# Mutations in an antibody Fv against a Eubacteriales metal-dependent transcriptional regulator

The target was a metal-dependent transcriptional regulator from Eubacteriales.

Target sequence: MKLHTSGEDYLEAILIQQNRNGCARSVDVAEFLGVSKASVCRAIRLLREGGFVDMDREKLLRLTKVGLEAARRIYERHCLLTEILIALGVDAETAEEDACRIEHDLSADSFGKIREFWQKRTGETESRSALGPEAAEEFGEPARTTA

Starting Fv, numbered sequentially along each chain: VH: EVQLQQSGPELVQPGASVKISCKTSGYDFSYFLTHWVKQSHGKSLEWIGGILAAYDFTSYKQSFKDKATLTVDKSSSTAYMELNSLTSEDSAVYYCATALLKYWGQGTLVTVSA VL: DILLTQSPAILSVSPGERVSFSCRASQSVSDNLHWFQQRINGSPRLLIEYTDELASGIPSRFSGSGSGTDFTLTINSVESEDIADYYCQQNYLEIYTFGSGTKLEIK

All structures and outcomes here came from computational prediction, and none was measured in an assay.

## Candidate 1: heavy-chain A99I+L100P

Predicted binding strength for the A99I+L100P variant was higher than for the starting design. In CDR-H3, Leu100 had rested against target Arg48 and Glu49 and formed a backbone hydrogen bond with Glu49, whereas Pro100 kept only the packing against Glu49. Ile99, like the alanine before it, grazed Glu49, and it also brushed target Met1.

Nearby, heavy-chain Leu33 replaced Leu52 against target Val66, and heavy-chain Phe57 reached target Glu69. Proline may have stiffened the loop in a useful shape, although neither mutation was tested alone. This candidate became the reference, the design on which further mutations were made and against which they were judged.

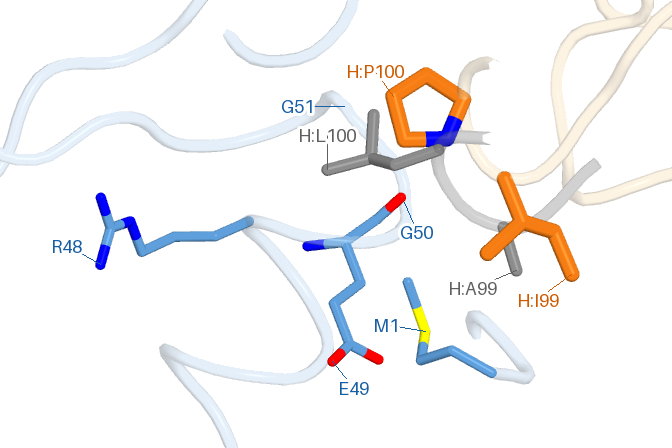
Heavy-chain A99I+L100P near target Met1, Arg48 and Glu49, with old side chains gray, new ones orange and target residues blue. In every panel, a dashed line is a polar contact in that particular model; only those that persist from model to model count as bonds in the text.

## Candidate 2: light-chain Y50G

The effect of Y50G was to reduce predicted binding sharply. Tyr50 in CDR-L2 had lain against target Arg45 and Arg48 and hydrogen-bonded to the Arg48 backbone. With glycine there, the complex could not be modelled with confidence. An aromatic ring makes a good partner for arginine, and its removal probably left this helical patch unsupported. Tyr50 was retained.

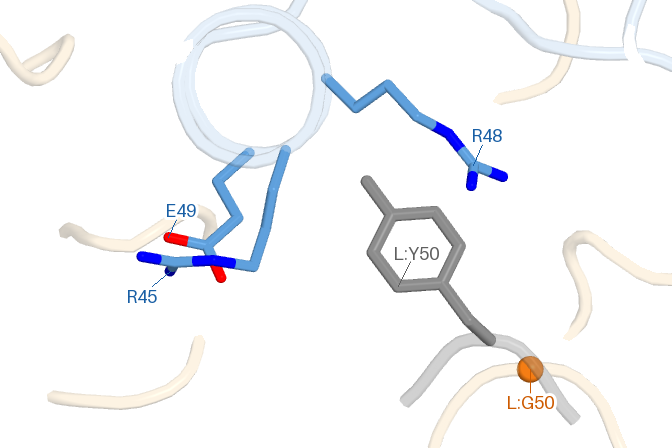
Light-chain Y50G beside target Arg45, Arg48 and Glu49.

## Candidate 3: heavy-chain Y31F + light-chain E94D

For the Y31F+E94D variant, the predicted affinity improved. Phe31 in CDR-H1 met target Leu3 as the tyrosine had. Asp94 in CDR-L3 stayed against target Thr64 and Lys65 and kept the hydrogen bond to the Lys65 backbone, but lacked the glutamate's bond to the Val66 backbone. Heavy-chain Leu33 also lost touch with Val66.

Removing a hydroxyl beside a leucine may have been favorable, but the contacts did not explain the gain or assign it to either mutation. Both were carried into the new reference.

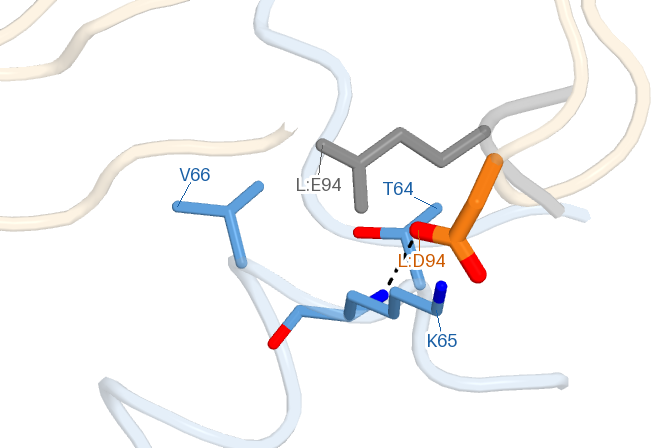
Light-chain E94D beside target Thr64, Lys65 and Val66.

## Candidate 4: light-chain N32H

Modelled binding strength for the N32H variant was far below that of the reference. Asn32 in CDR-L1 had hydrogen-bonded to both target Arg48 and Asp54, while histidine yielded no reliable placement of the Fv. A compact amide can accept a bond from arginine and donate to aspartate at once, a geometry the larger ring presumably could not match. The mutation was discarded.

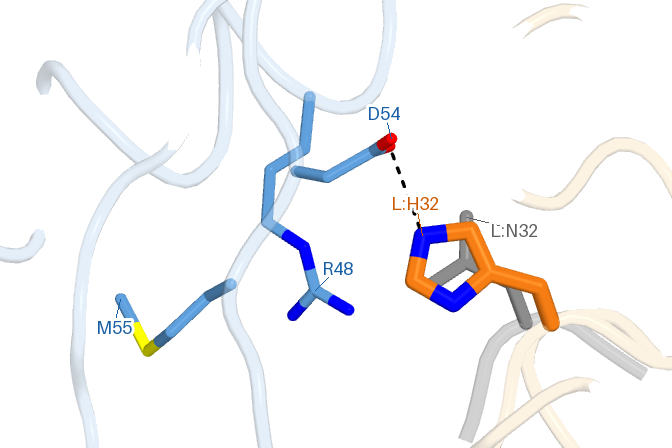
Light-chain N32H near target Arg48, Asp54 and Met55.

## Candidate 5: heavy-chain Y55A

Y55A caused a large loss of predicted binding. Tyr55 in CDR-H2 had hydrogen-bonded to target Glu8, nestled against Ala70 and Arg73, and engaged Arg73 through a backbone hydrogen bond. Alanine made no lasting contact with the target. The tyrosine appeared to act as an anchor between helices, with its ring supplying surface and its hydroxyl reaching the carboxylate, and it stayed in the reference.

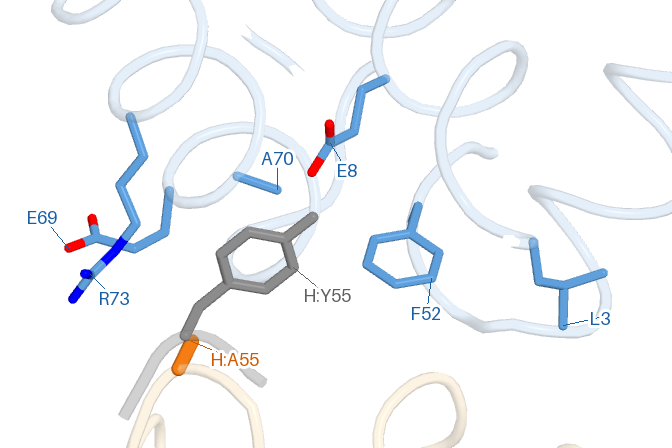
Heavy-chain Y55A among target Glu8, Phe52, Ala70 and Arg73.

## Candidate 6: heavy-chain L52S

With L52S, the computed affinity rose. Leu52 in CDR-H2 had pressed against target Phe52, whereas serine only skimmed target Val66. The new contacts arose at heavy-chain Phe31, which gained a backbone hydrogen bond with target His4 and settled against Leu46 and Gly50. Removing the leucine's bulk may have let the neighboring CDR-H1 sit closer. This candidate became the reference.

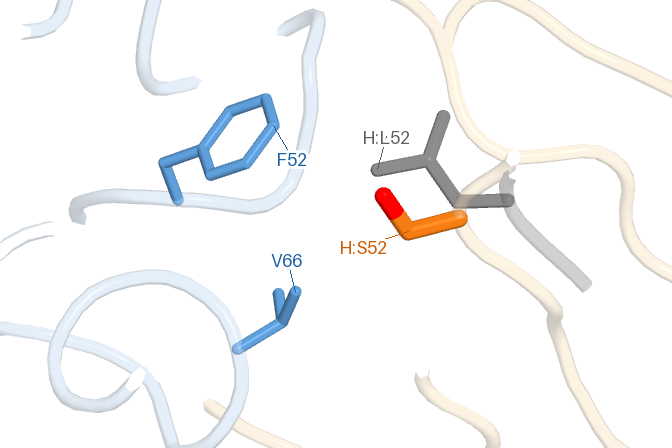
Heavy-chain L52S near target Phe52 and Val66.

## Candidate 7: light-chain N32H+A55L

Predicted binding for the N32H+A55L variant was weaker than for the reference. His32 lay against target Asp54 and bonded to it, but lacked the asparagine's bond to Arg48. Position 55 in CDR-L2 had no stable target contact as either alanine or leucine.

The Fv shifted, gaining a hydrogen bond from light-chain Tyr50 to target Arg48 and a salt bridge from light-chain Asp94 to target Arg62. It gave up the bond between heavy-chain Phe31 and target His4, the contact of heavy-chain Pro100 with target Glu49, and the bond from light-chain Ser30 to the target Met55 backbone. Neither mutation was kept.

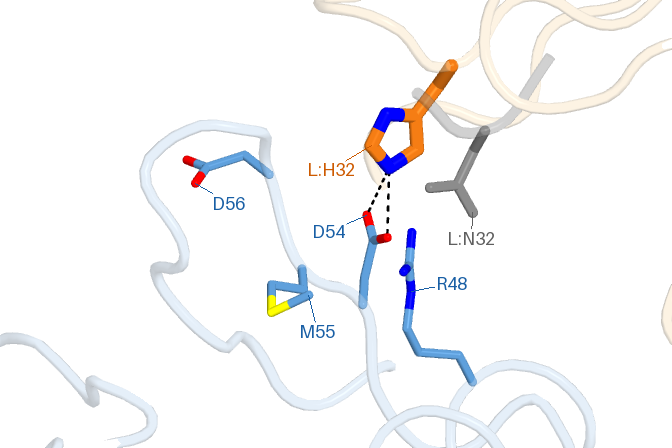
Light-chain N32H near target Arg48, Asp54, Met55 and Asp56.

## Candidate 8: light-chain S30D

What S30D did was cut predicted binding severely. Ser30 in CDR-L1 had hydrogen-bonded to the backbone of target Met55 and touched Asp56. Aspartate remained against Asp56 but lost the bond. Replacing a hydroxyl donor with a negative charge beside an acidic residue was the likely cause, and the serine was retained.

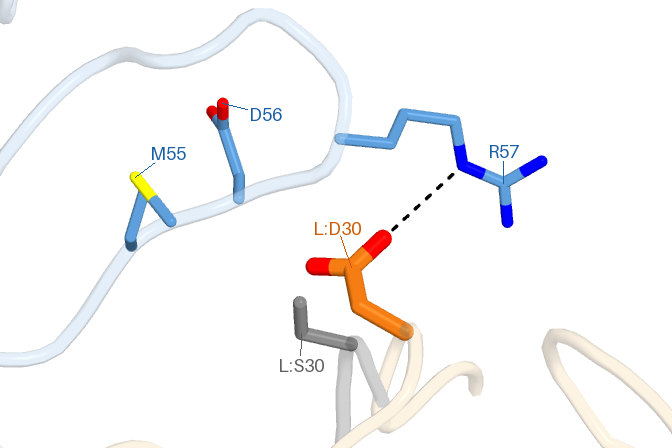
Light-chain S30D beside target Met55, Asp56 and Arg57.

## Candidate 9: light-chain N32H

For N32H alone, now on the reference carrying heavy-chain Ser52, the modelled affinity declined steeply. Histidine held target Asp54 but not Arg48, and light-chain Asp31 came up against target Arg57. The links to target His4, Glu49 and Met55 that had broken in candidate 7 broke here too. This single mutation was thus enough to disturb contacts of both chains, and it was not adopted.

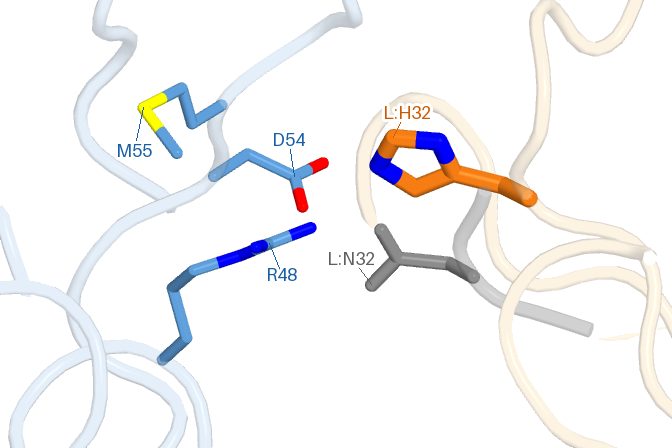
Light-chain N32H with target Arg48, Asp54 and Met55.

## Candidate 10: heavy-chain A53P + light-chain N32H

Predicted binding strength for the A53P+N32H variant was lower than for the reference. Position 53 in CDR-H2 made no persistent target contact before or after. His32 again bonded only to target Asp54, and the same links to His4, Glu49 and Met55 were lost.

The Fv moved and formed salt bridges from light-chain Asp31 to target Arg57 and from light-chain Asp94 to target Arg62. These may have softened the loss relative to N32H alone, but the reference stood.

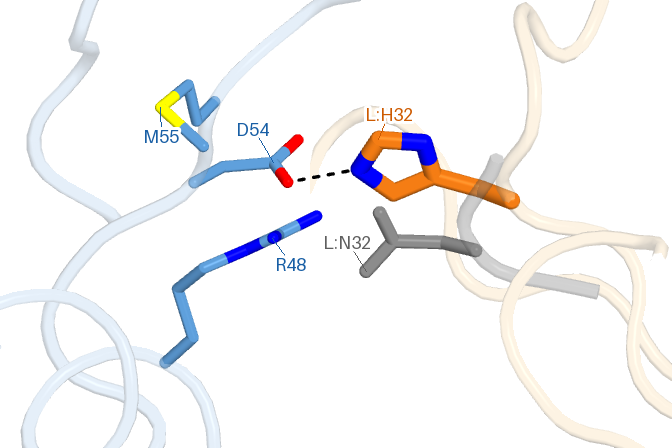
Light-chain N32H next to target Arg48, Asp54 and Met55.

## Candidate 11: heavy-chain A53P

On its own, A53P left predicted binding about as it was. Neither alanine nor proline steadily engaged the target, and a new hydrogen bond from light-chain Tyr92 to target Arg62 brought no evident benefit. The loop seemed to tolerate proline, but the mutation was not carried forward.

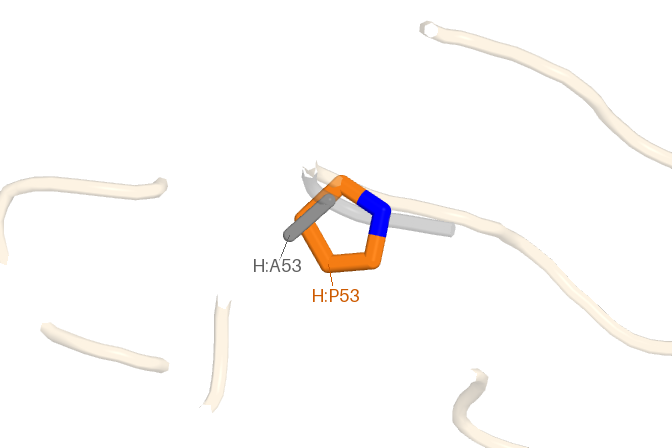
Heavy-chain A53P, with no target residue close enough to be drawn.

## Candidate 12: heavy-chain S52A + light-chain N32Q

For the S52A+N32Q variant, the predicted affinity declined. Ala52 contacted target Phe52, where serine had only grazed Val66. Gln32 bonded to target Asp54 but not to Arg48, suggesting that even an amide needed the right length to bridge them.

Heavy-chain Phe31 left target His4, and heavy-chain Tyr55 lost its backbone bond with target Arg73. New contacts, including a backbone bond between heavy-chain Leu33 and target Gly50, apparently did not compensate. The mutations' separate effects were unresolved, and both were dropped.

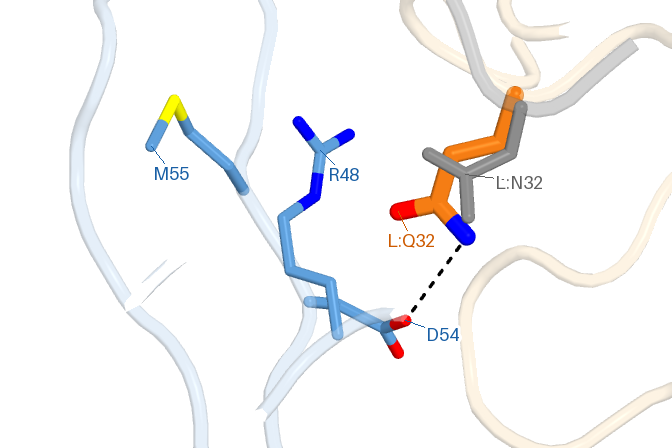
Light-chain N32Q near target Arg48, Asp54 and Met55.

## Candidate 13: light-chain N91H

Computed binding strength for the N91H variant fell short of the reference. Both asparagine and histidine at this CDR-L3 position only brushed target Asp54. However, light-chain Asn32 lost its bond to target Arg48, and heavy-chain Phe31 its bond to target His4. The ring may have acted indirectly by crowding its neighbors. Asn91 was retained.

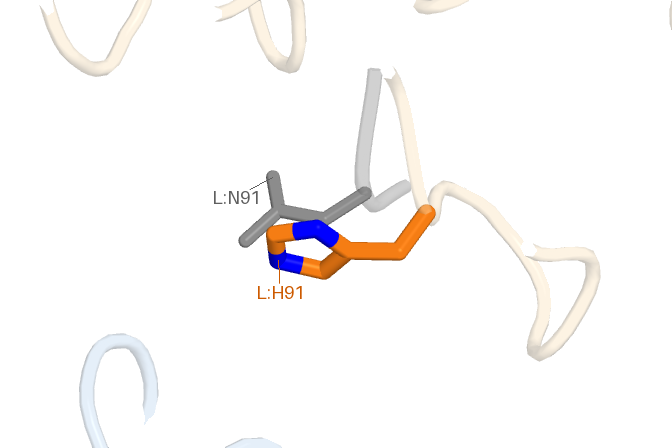
Light-chain N91H, with no target residue near enough to be shown.

## Candidate 14: heavy-chain D56Q + light-chain Y50R

Together, D56Q+Y50R reduced predicted binding. Position 56 in CDR-H2 had no steady target partner in either form. Arg50 replaced the tyrosine's packing against target Arg45 and Arg48 with a positive charge close to both. Heavy-chain Leu33 gained contacts with target Gly50 and Gly51, but the heavy-chain backbone bonds with target His4 and Arg73 disappeared. Repulsion was a plausible cause, although Y50R was not tested alone. The reference was unchanged.

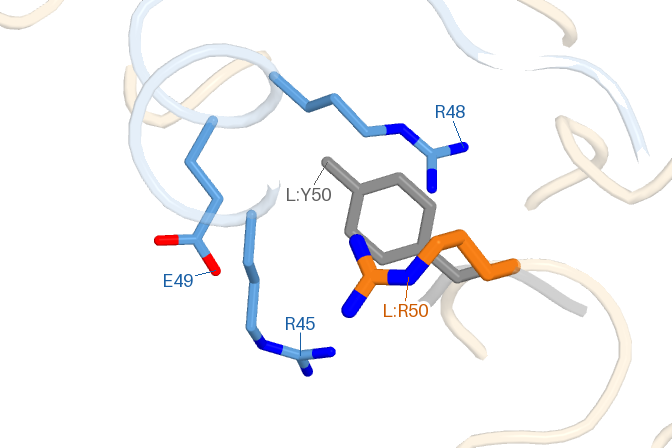
Light-chain Y50R beside target Arg45, Arg48 and Glu49.

## Candidate 15: heavy-chain I51V

With I51V, the modelled affinity held roughly steady. Neither side chain at this CDR-H2 position kept in contact with the target, so losing a methyl group probably mattered little. A hydrogen bond between light-chain Tyr92 and target Arg62 again appeared without clear benefit. Ile51 was kept.

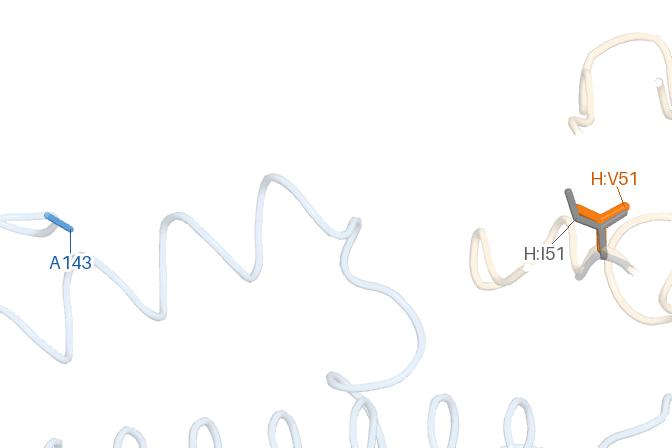
Heavy-chain I51V with target Ala143.

## Candidate 16: light-chain S30D+N91H

Predicted binding for the S30D+N91H variant was weaker than for the reference. Asp30 stayed beside target Asp56 and exchanged the serine's bond to the Met55 backbone for one to the Arg57 backbone. His91 lost the asparagine's slight contact with target Asp54.

Light-chain Tyr50 gained a bond to the target Arg48 backbone, but heavy-chain Phe31 lost its His4 bond and its packing against target Leu46 and Gly50. The substitute bonds may explain why the decline was milder than with S30D alone. Neither mutation was adopted.

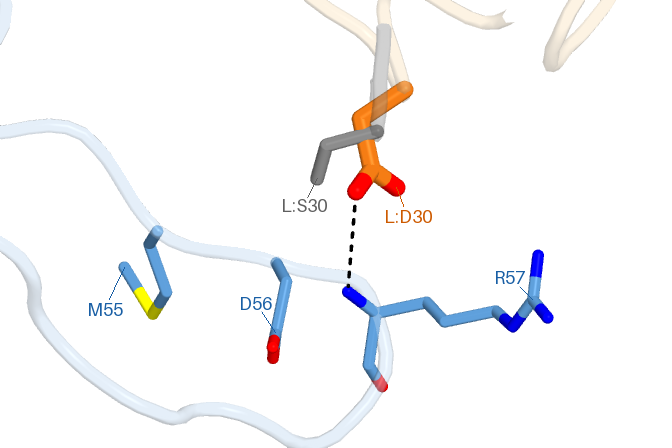
Light-chain S30D near target Met55, Asp56 and Arg57.

## The resulting design

The best design overall was candidate 6, carrying heavy-chain Y31F+L52S+A99I+L100P and light-chain E94D. Its interface was modelled with confidence, and its predicted binding was far stronger than that of the starting Fv.

Final sequence: VH: EVQLQQSGPELVQPGASVKISCKTSGYDFSFFLTHWVKQSHGKSLEWIGGISAAYDFTSYKQSFKDKATLTVDKSSSTAYMELNSLTSEDSAVYYCATIPLKYWGQGTLVTVSA VL: DILLTQSPAILSVSPGERVSFSCRASQSVSDNLHWFQQRINGSPRLLIEYTDELASGIPSRFSGSGSGTDFTLTINSVESEDIADYYCQQNYLDIYTFGSGTKLEIK

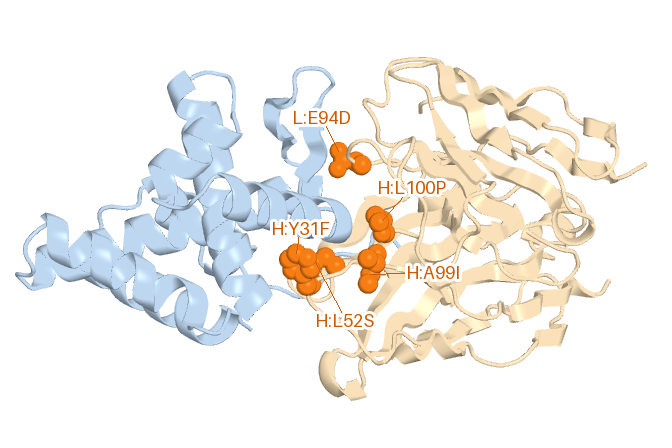
The final complex, with the target pale blue, the binder pale orange and side chains that differ from the start as orange spheres.

## What the predictions favored at this site

On the heavy chain, the predictions favored aromatic residues against the target's helices. Tyr55 reached target Glu8, Ala70 and Arg73, while Phe31 occupied a largely hydrophobic patch around target Leu3, Leu46, Leu47 and Phe52. A small serine was preferred to leucine at position 52. Ile99 and Pro100, favored as a pair, lay against target Glu49, which also formed a salt bridge with heavy-chain Lys102.

On the light chain, they favored closely fitted polar groups: Asn32 bridging target Arg48 and Asp54, Ser30 bonding to the target Met55 backbone, and Asp94 to the target Lys65 backbone. Tyr50 supplied a ring against target Arg45 and Arg48, whose charges were met by light-chain Glu49, Glu53 and Asp31.

The predictions argued against truncating either heavy-chain Tyr55 or light-chain Tyr50, and against enlarging light-chain Asn32 or Asn91. They also disfavored an acid at light-chain position 30 and, less certainly, a base at light-chain position 50, each of which put like charges together.